A single tryptophan sat among the lysines and aliphatic side chains of the site studied here, on a transpeptidase from Alphaproteobacteria. The binder was a nanobody, numbered sequentially like the target, without an antibody scheme. Every structure, and every gain, loss or lack of change, was computed rather than measured.

The target, possibly one domain of the protein: MHIFVKNKNLYIDNYRLKCAIGKRGISRKKKEGDKITPQGKFKIKAILYRKDRVLLNNTKITKLVINKRMGWCDDPMSIDYNKLIIFPQKYHAEKLYRSDNIYDIVLVLNYNTSPIIKNRGSAIFIHIAKRKYESTLGCVAVSKKDLKMIVKKINKSTVVHIS

The starting nanobody: QVQLVESGGGLVQAGGSLRLSCAASGFTLSNTYFRWYRQAPGKEREWVAAIYWSGGSSYYADSVKGRFTISRDNAKNTVYLQMNSLKPEDTAVYYCNVVRQLGTLELIEYWGQGTQVTVSA

In silico complex, binder last:
């Protein structure tokens, strides 16, 4: 199946869903922190979720439970750049266990993972949007309701097209 | 088979020193990081110190900075915790922990059996 992200819309099956994207829009991502949502074709590597906040049954992609020690390394100096890590550790990493709800469900896209190129961008996810769909730092964000629907439909062969 | 074997615990008077060892076997160390945790009776396990195997970068919990030193010996596949100026509040079971990074999302965490450290007043 195919998911299409164009500007601030996400298309899946017959649905057109509102989404947020990086503050600097969609183009070729060149460095960590450039606020660009990377154009391209991506696979979904896994679903990360808060087991204490959401129920995700019968998914067709690997799920990982987010716990308080989990982070995503966005420090280009780290050997673990753009990888899941367990706190504490020396290098900067984004905390996955948040007080807000934006990481209650996370789809990990395979951007910059095979191979990982340092400083070319990290942590490109599809996650839950803030209430007003504020721009992201490069992720794609949709409502919690919409992301729950997406999770039910996706599988290991799903391609996410960002253009 | 992965093994972590701690040693060097014991009874020591306040102000004294101990050196804990964690001998590692059964896995490739080049992309791992080692940590020491401790758990006092009735308390949650807390982090103490960590070292990246590659490069040897180390860092510490505030409660032990300046007193404890974590180090590694590449030839022996061993991590050490040198504990100086010991206090009664350092009394705990000390655990060696290692995290292996096998890929973007593939982490494996291993724990040793623990070694008791008792610091008398």
């Amino acid at each position: 199946m195919h998911i299409f992200v164009k500007n601030k819309n996400l298309y899946i099956d017959n649905y057109r869903l509102k989404c947020a994207i990086g503050k600097r829009g969609i183009s070729r991502k060149k460095k960590e922190g450039d606020k660009i949502t990377p154009q391209g074709k991506f696979k979904i590597k896994a679903i990360l979720y808060r087991k204490d906040r959401v129920l995700l049954n019968n998914t067709k992609i690997t799920k990982l439970v987010i716990n308080k020690r989990m982070g995503w390394c966005d420090d280009p100096m780290s050997i673990d750049y753009n990888k899941l890590i367990i706190f504490p550790q020396k290098y900067h990493a984004e905390k996955l266990y948040r007080s807000d709800n934006i990481y209650d469900i996370v789809l990990v896209l395979n951007y910059n993972t095979s191979p990982i190129i340092k400083n070319r961008g990290s942590a490109i996810f599809i996650h839950i949007a803030k209430r007003k769909y504020e721009s992201t730092l490069g992720c794609v964000a949709v409502s919690k309701k919409d992301l729950k629907m997406i999770v039910k439909k996706i599988n290991k062969s799903t391609v996410v097209h960002i253009s | 088979q992965v093994q972590l074997v701690e040693s060097g615990g014991g009874l020591v008077q306040a102000g004294g020193s101990l050196r804990l060892s964690c001998a590692a076997s059964g896995f490739t160390l080049s992309n791992t990081y080692f940590r020491w945790y401790r758990q006092a009776p009735g308390k949650e396990r807390e982090w103490v110190a960590a070292i990246y195997w590659s490069g040897g970068s180390s860092y510490y919990a505030d409660s032990v900075k300046g007193r404890f030193t974590i180090s590694r010996d590449n030839a022996k596949n061993t991590v050490y915790l040198q504990m100086n100026s010991l206090k009664p509040e350092d009394t705990a079971v000390y655990y060696c922990n290692v995290v292996r990074q096998l890929g973007t999302l593939e982490l494996i965490e291993y724990w040793g059996q623990g070694t008791q450290v008792t610091v008398s007043a």

At the start, the binder's CDR3 lay against the target's W72 and the strand from K83 to I86. CDR1 hydrogen-bonded to the target backbone at I86 and F87, while CDR2 and framework residue W47 met the target loop from P88 to Y91.

The first mutant, Q101N with T104H and L105E, ranked far lower than the start. It had no reliable pose. The binder's L105 had nestled among target K45, L64, W72, L84 and V108, a largely nonpolar setting that probably suited a carboxylate poorly, though the other CDR3 edits also altered contacting residues.

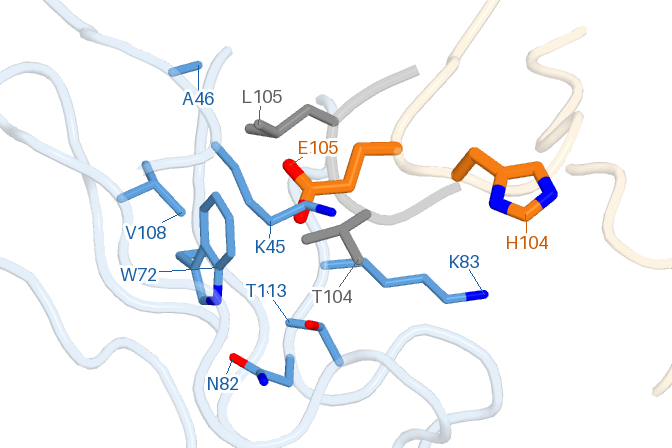
L105E and T104H laid onto the earlier pose near target K45, W72 and V108, with old side chains gray, new ones orange and target residues blue. Dashes in these pictures mark polar contacts in a single prediction; some don't hold up in repeat predictions, and the text doesn't count them.

Y33W, V99M and L107F together were strongly disfavored by the calculation. No dependable complex emerged. Binder Y33 had hydrogen-bonded to the backbone of target I86, V99 had grazed that residue, and L107 had lain along target L84 to I86. Enlarging all three may have crowded the strand.

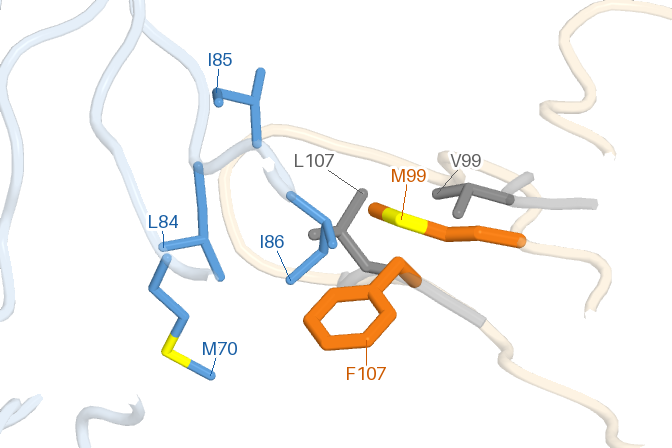
L107F and V99M beside target M70, L84, I85 and I86.

Combining Y33W and L107F with Y59D also made predicted binding much weaker. The binder could not be placed with confidence. Aspartate removed the CDR2 ring that had rested on target Q89 and K90, but the two bulky edits shared with the previous mutant could equally have been responsible.

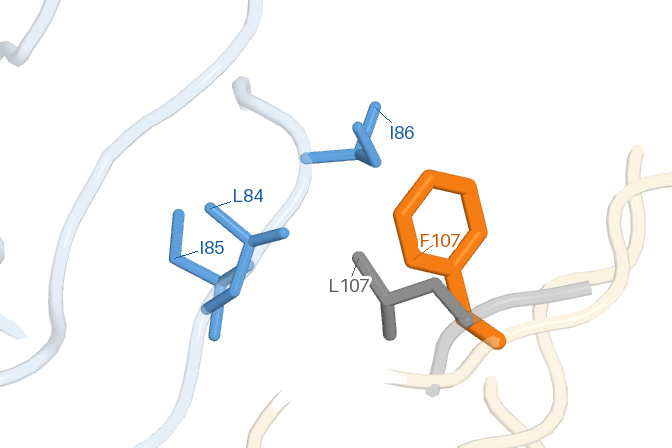
L107F against target L84, I85 and I86.

The mutant carrying Y52L and G103A ranked far below the start. Its pose was uncertain. Binder Y52 had leaned on target Y91, an aromatic pairing that leucine could not reproduce, while G103, which only brushed target K83, may have supplied flexibility that CDR3 needed.

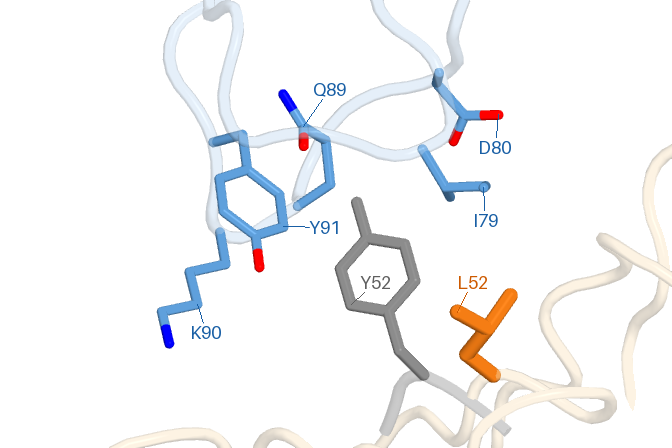
Y52L near target I79, Q89, K90 and Y91.

V99P, G103P and L105I were predicted to weaken binding greatly. No convincing pose remained. Proline restricts the backbone and lacks an amide hydrogen, so two of them could have reshaped CDR3, even at positions that had scarcely touched the target.

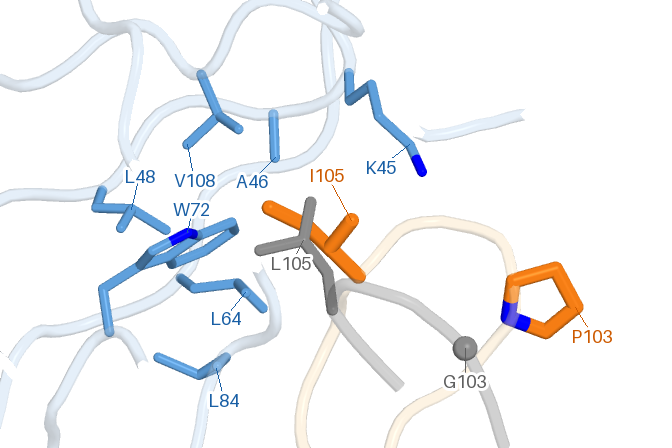
L105I and G103P with target K45, L64, W72 and L84.

Y33N with L107I ranked far higher than the start and became the best design so far. In CDR1, N33 gave up the tyrosine's hydrogen bond to the target's I86 backbone and made no lasting contact. In CDR3, I107 covered target L84, I85 and I86, just as leucine had. The contacts did not explain the gain, although a beta-branched isoleucine might have steadied an extended backbone there.

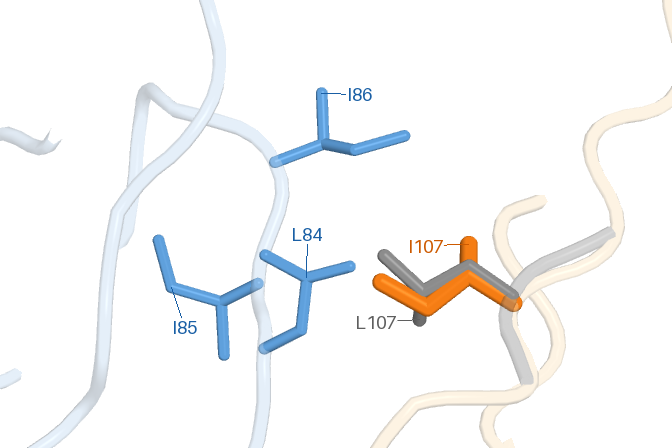
L107I alongside target L84, I85 and I86.

On that background, Y59V and Q101L made predicted binding far weaker. Binder Y59 had covered target P88 to K90 and hydrogen-bonded to the P88 backbone, whereas valine made no steady contact. Binder L101 settled on target D80 and I85, without glutamine's hydrogen bond to the L84 backbone. The binder's R35 and S57 also lost hydrogen bonds, and new contacts from its Y52 apparently did not compensate.

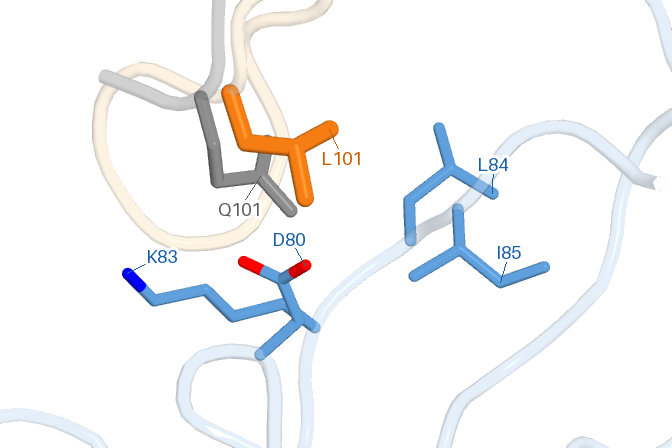
Q101L among target D80, K83, L84 and I85.

S57K with L105I was disfavored relative to the best design so far. The binder serine's hydrogen bond to target K90 gave way to a close approach of positive charges. Binder I105 still reached target L64 and W72 but lost K45 and L84, and binder I107 slipped off target I85. Either repulsion or looser packing could have been the cause.

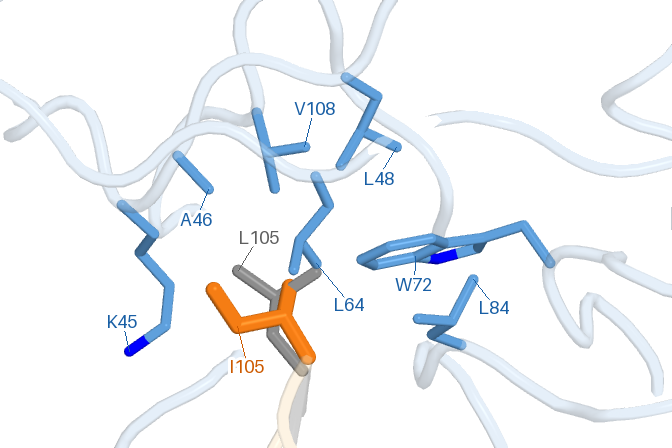
L105I surrounded by target K45, L64, W72 and L84.

The pair Y52M and G103M ranked much lower. No trustworthy pose was found. In the best design so far, binder Y52 touched target I79 and Y91 and hydrogen-bonded to Q89. Methionine offered neither ring nor hydroxyl, though losing the CDR3 glycine may also have mattered.

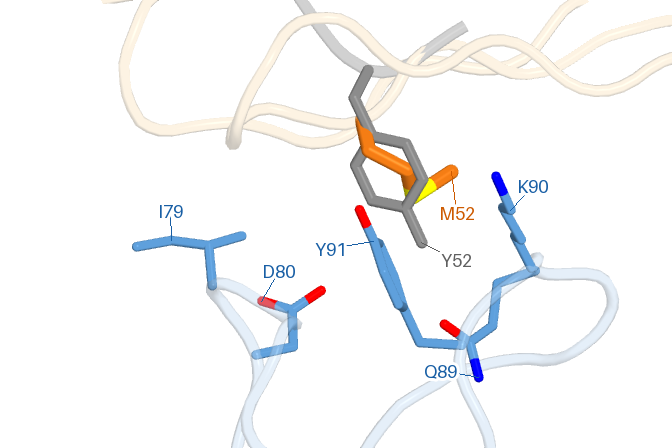
Y52M facing target I79, Q89 and Y91.

The calculation strongly disfavored Y59Q with G103D. The binding mode was left unresolved. This mutant removed the binder ring lying over target P88 to K90 and again replaced the glycine, so any attraction between the new aspartate and target K83 was evidently insufficient.

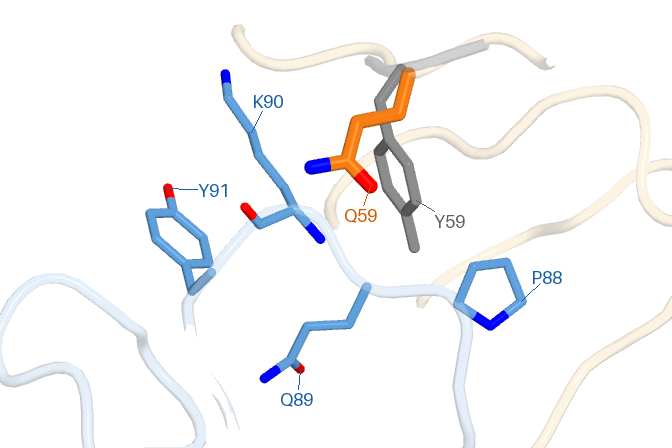
Y59Q laid onto the earlier pose, with target P88, Q89, K90 and Y91.

E106G with the reversion I107L was predicted to weaken binding sharply. The contacts gave no reason: binder position 106 had no steady partner before or after, and leucine touched target L84 to I86 as isoleucine had. The result fitted a preference for isoleucine at 107, but glycine could also have loosened CDR3.

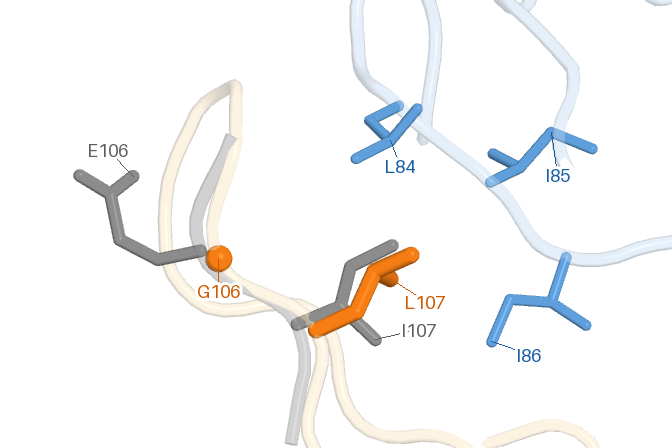
I107L and E106G near target L84, I85 and I86.

T104V with I108E ranked higher, and both edits were carried forward. Binder V104 kept the contacts with target K45 and W72 and the backbone hydrogen bond to L84, and also reached T113, while binder Q101 gained target D80. Exchanging a hydroxyl for a methyl plausibly suited the tryptophan's surface. Binder E108 made no stable contact, but its charge might have complemented this lysine-rich target.

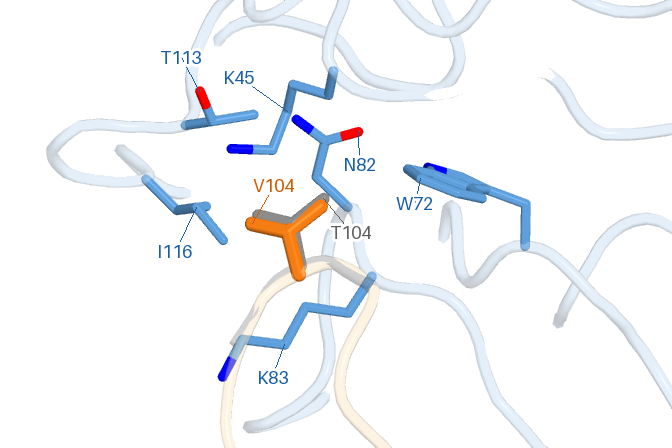
T104V beside target K45, W72 and T113.

With S58G and G103N, predicted binding was weaker than for the new best design so far. Binder position 58 lost its faint touch on target K90, and N103 only skimmed target K83, as glycine had. Binder Y52 gained target I79 and Q89, but binder L105 lost target L84. Moving glycines may have shifted the loops, since neither edit changed a substantial contact directly.

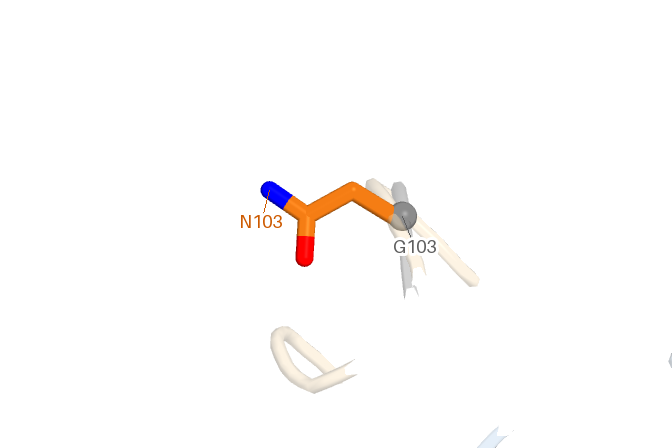
G103N, with no target residue near enough to be drawn.

F34M, G55T and L105P were favored by the calculation, and this mutant became the best design so far. Binder P105 sat on target A46 and W72, giving up K45, L64 and L84. Binder T55 grazed target I79, M34 had no steady partner, and Y52 gained contact with target I79 plus hydrogen bonds to Q89 and the K90 backbone. Some CDR3 contacts went, including the backbone bond from V104 to target L84. Proline may have stiffened the loop usefully, or CDR2 may have seated better; the edits were not separated.

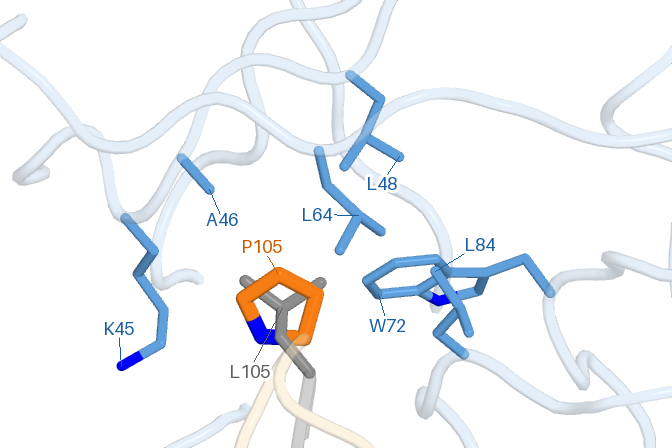
L105P with target K45, A46, L64, W72 and L84.

S54Q with S58D ranked about the same and was not kept. Binder Q54 rested on target I79, which serine had only grazed, while D58 stayed at the fringe of target K90 without forming a salt bridge. Extra contact at the rim brought no evident net benefit.

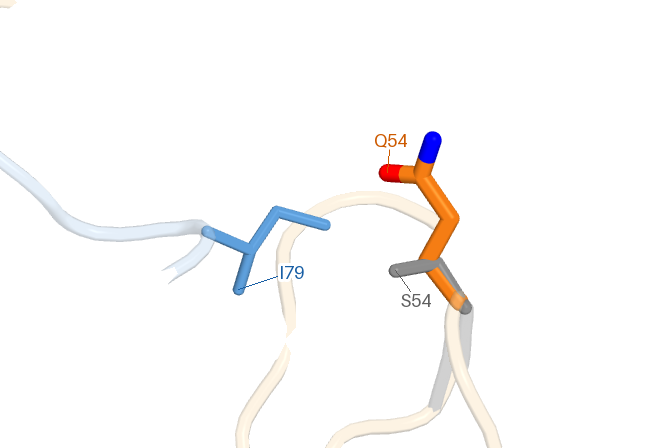
S54Q next to target I79.

R35Y and Q101D made predicted binding much weaker. The binder adopted a different pose. Its R35 had hydrogen-bonded to the backbone of target I86, F87 and P88, whereas tyrosine merely lay against I86. Binder D101 retained glutamine's contacts with target K83 and L84 and added a backbone hydrogen bond to K45. Losing arginine's donors therefore seemed the likelier cause, even though a like-charge approach to target R69 disappeared too.

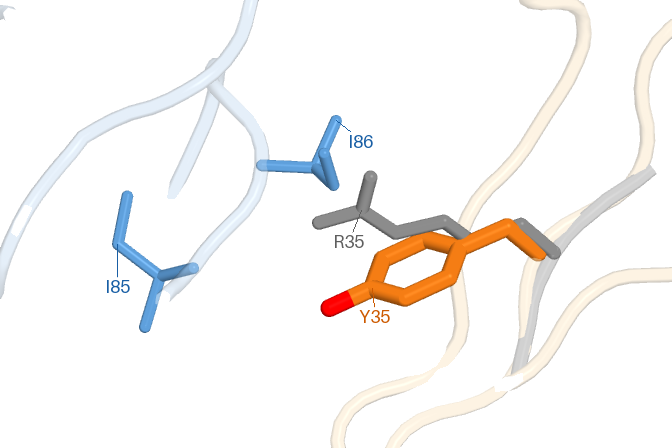
R35Y by target I85 and I86, with the old binder laid onto the new pose.

The mutant with Y52W, S54F and V104L ranked far lower. It yielded no credible pose. Every edit added bulk, in CDR2 near target I79 or where binder V104 fitted against target K45, W72 and T113. Crowding was plausible, as was a cost from losing the tyrosine hydroxyl.

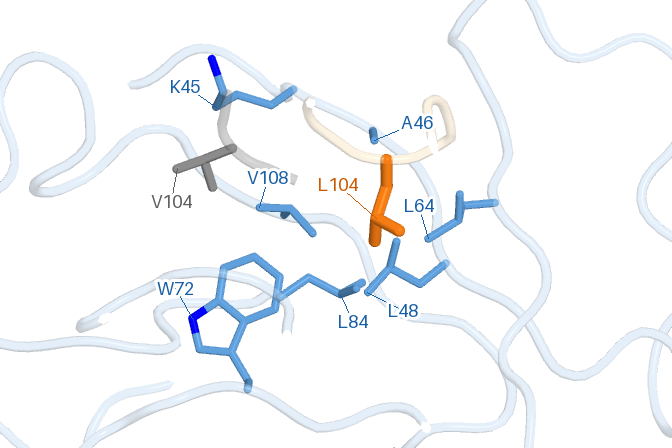
V104L laid onto the earlier pose, near target K45, A46, W72 and L84.

Y59Q with P105N was heavily disfavored by the calculation. Binder Q59 held target Q89 and K90 and bonded to the K90 backbone, but lost P88, while binder Y52 lost its hold on K90. Binder N105 touched target K45, A46 and W72, and the backbone bond of V104 switched from target K45 to L84. Polar amides probably replaced the two rings poorly.

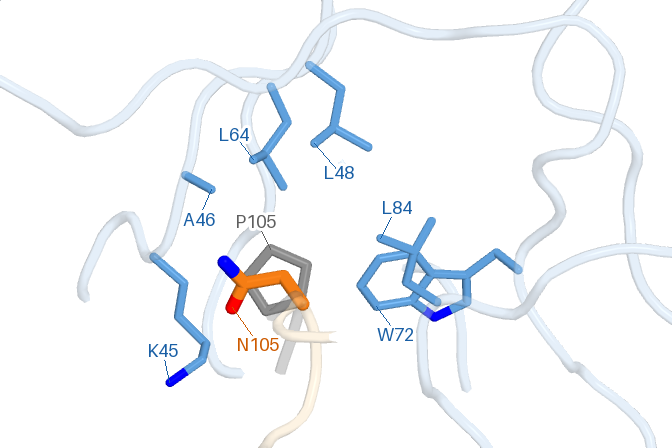
P105N amid target K45, A46 and W72.

The best design overall carried Y33N, F34M, G55T, T104V, L105P, L107I and I108E. It ranked far higher than the start, with a confidently predicted interface.

Its sequence: QVQLVESGGGLVQAGGSLRLSCAASGFTLSNTNMRWYRQAPGKEREWVAAIYWSTGSSYYADSVKGRFTISRDNAKNTVYLQMNSLKPEDTAVYYCNVVRQLGVPEIEEYWGQGTQVTVSA

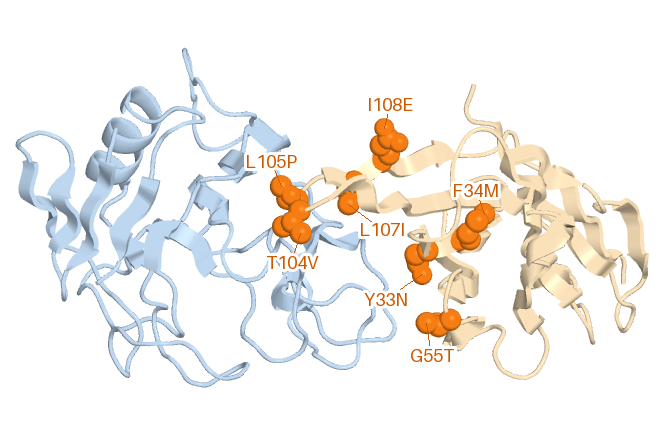
The whole final complex, with the target pale blue, the binder pale orange and side chains differing from the start as orange spheres.

Against this target, the predictions favored compact nonpolar side chains in CDR3: V104 and P105 on the target's W72, and I107 and V99 along its L84 to I86 strand. They also favored keeping hydrogen bonds to exposed target backbone, from binder R35 to I86 through P88 and from binder Q101 to L84. The target loop from P88 to Y91 was best served by the binder's aromatic W47, Y52 and Y59, with binder S57 bonding to target K90. Binder E109 supplied a salt bridge to target R69.

The predictions disfavored mutants that replaced the binder's Y52, Y59, R35, Q101 or G103, put larger side chains at 104 or 107, made 105 polar, or set a lysine beside target K90. Because the edits always came in groups, these preferences remained inferences about individual positions.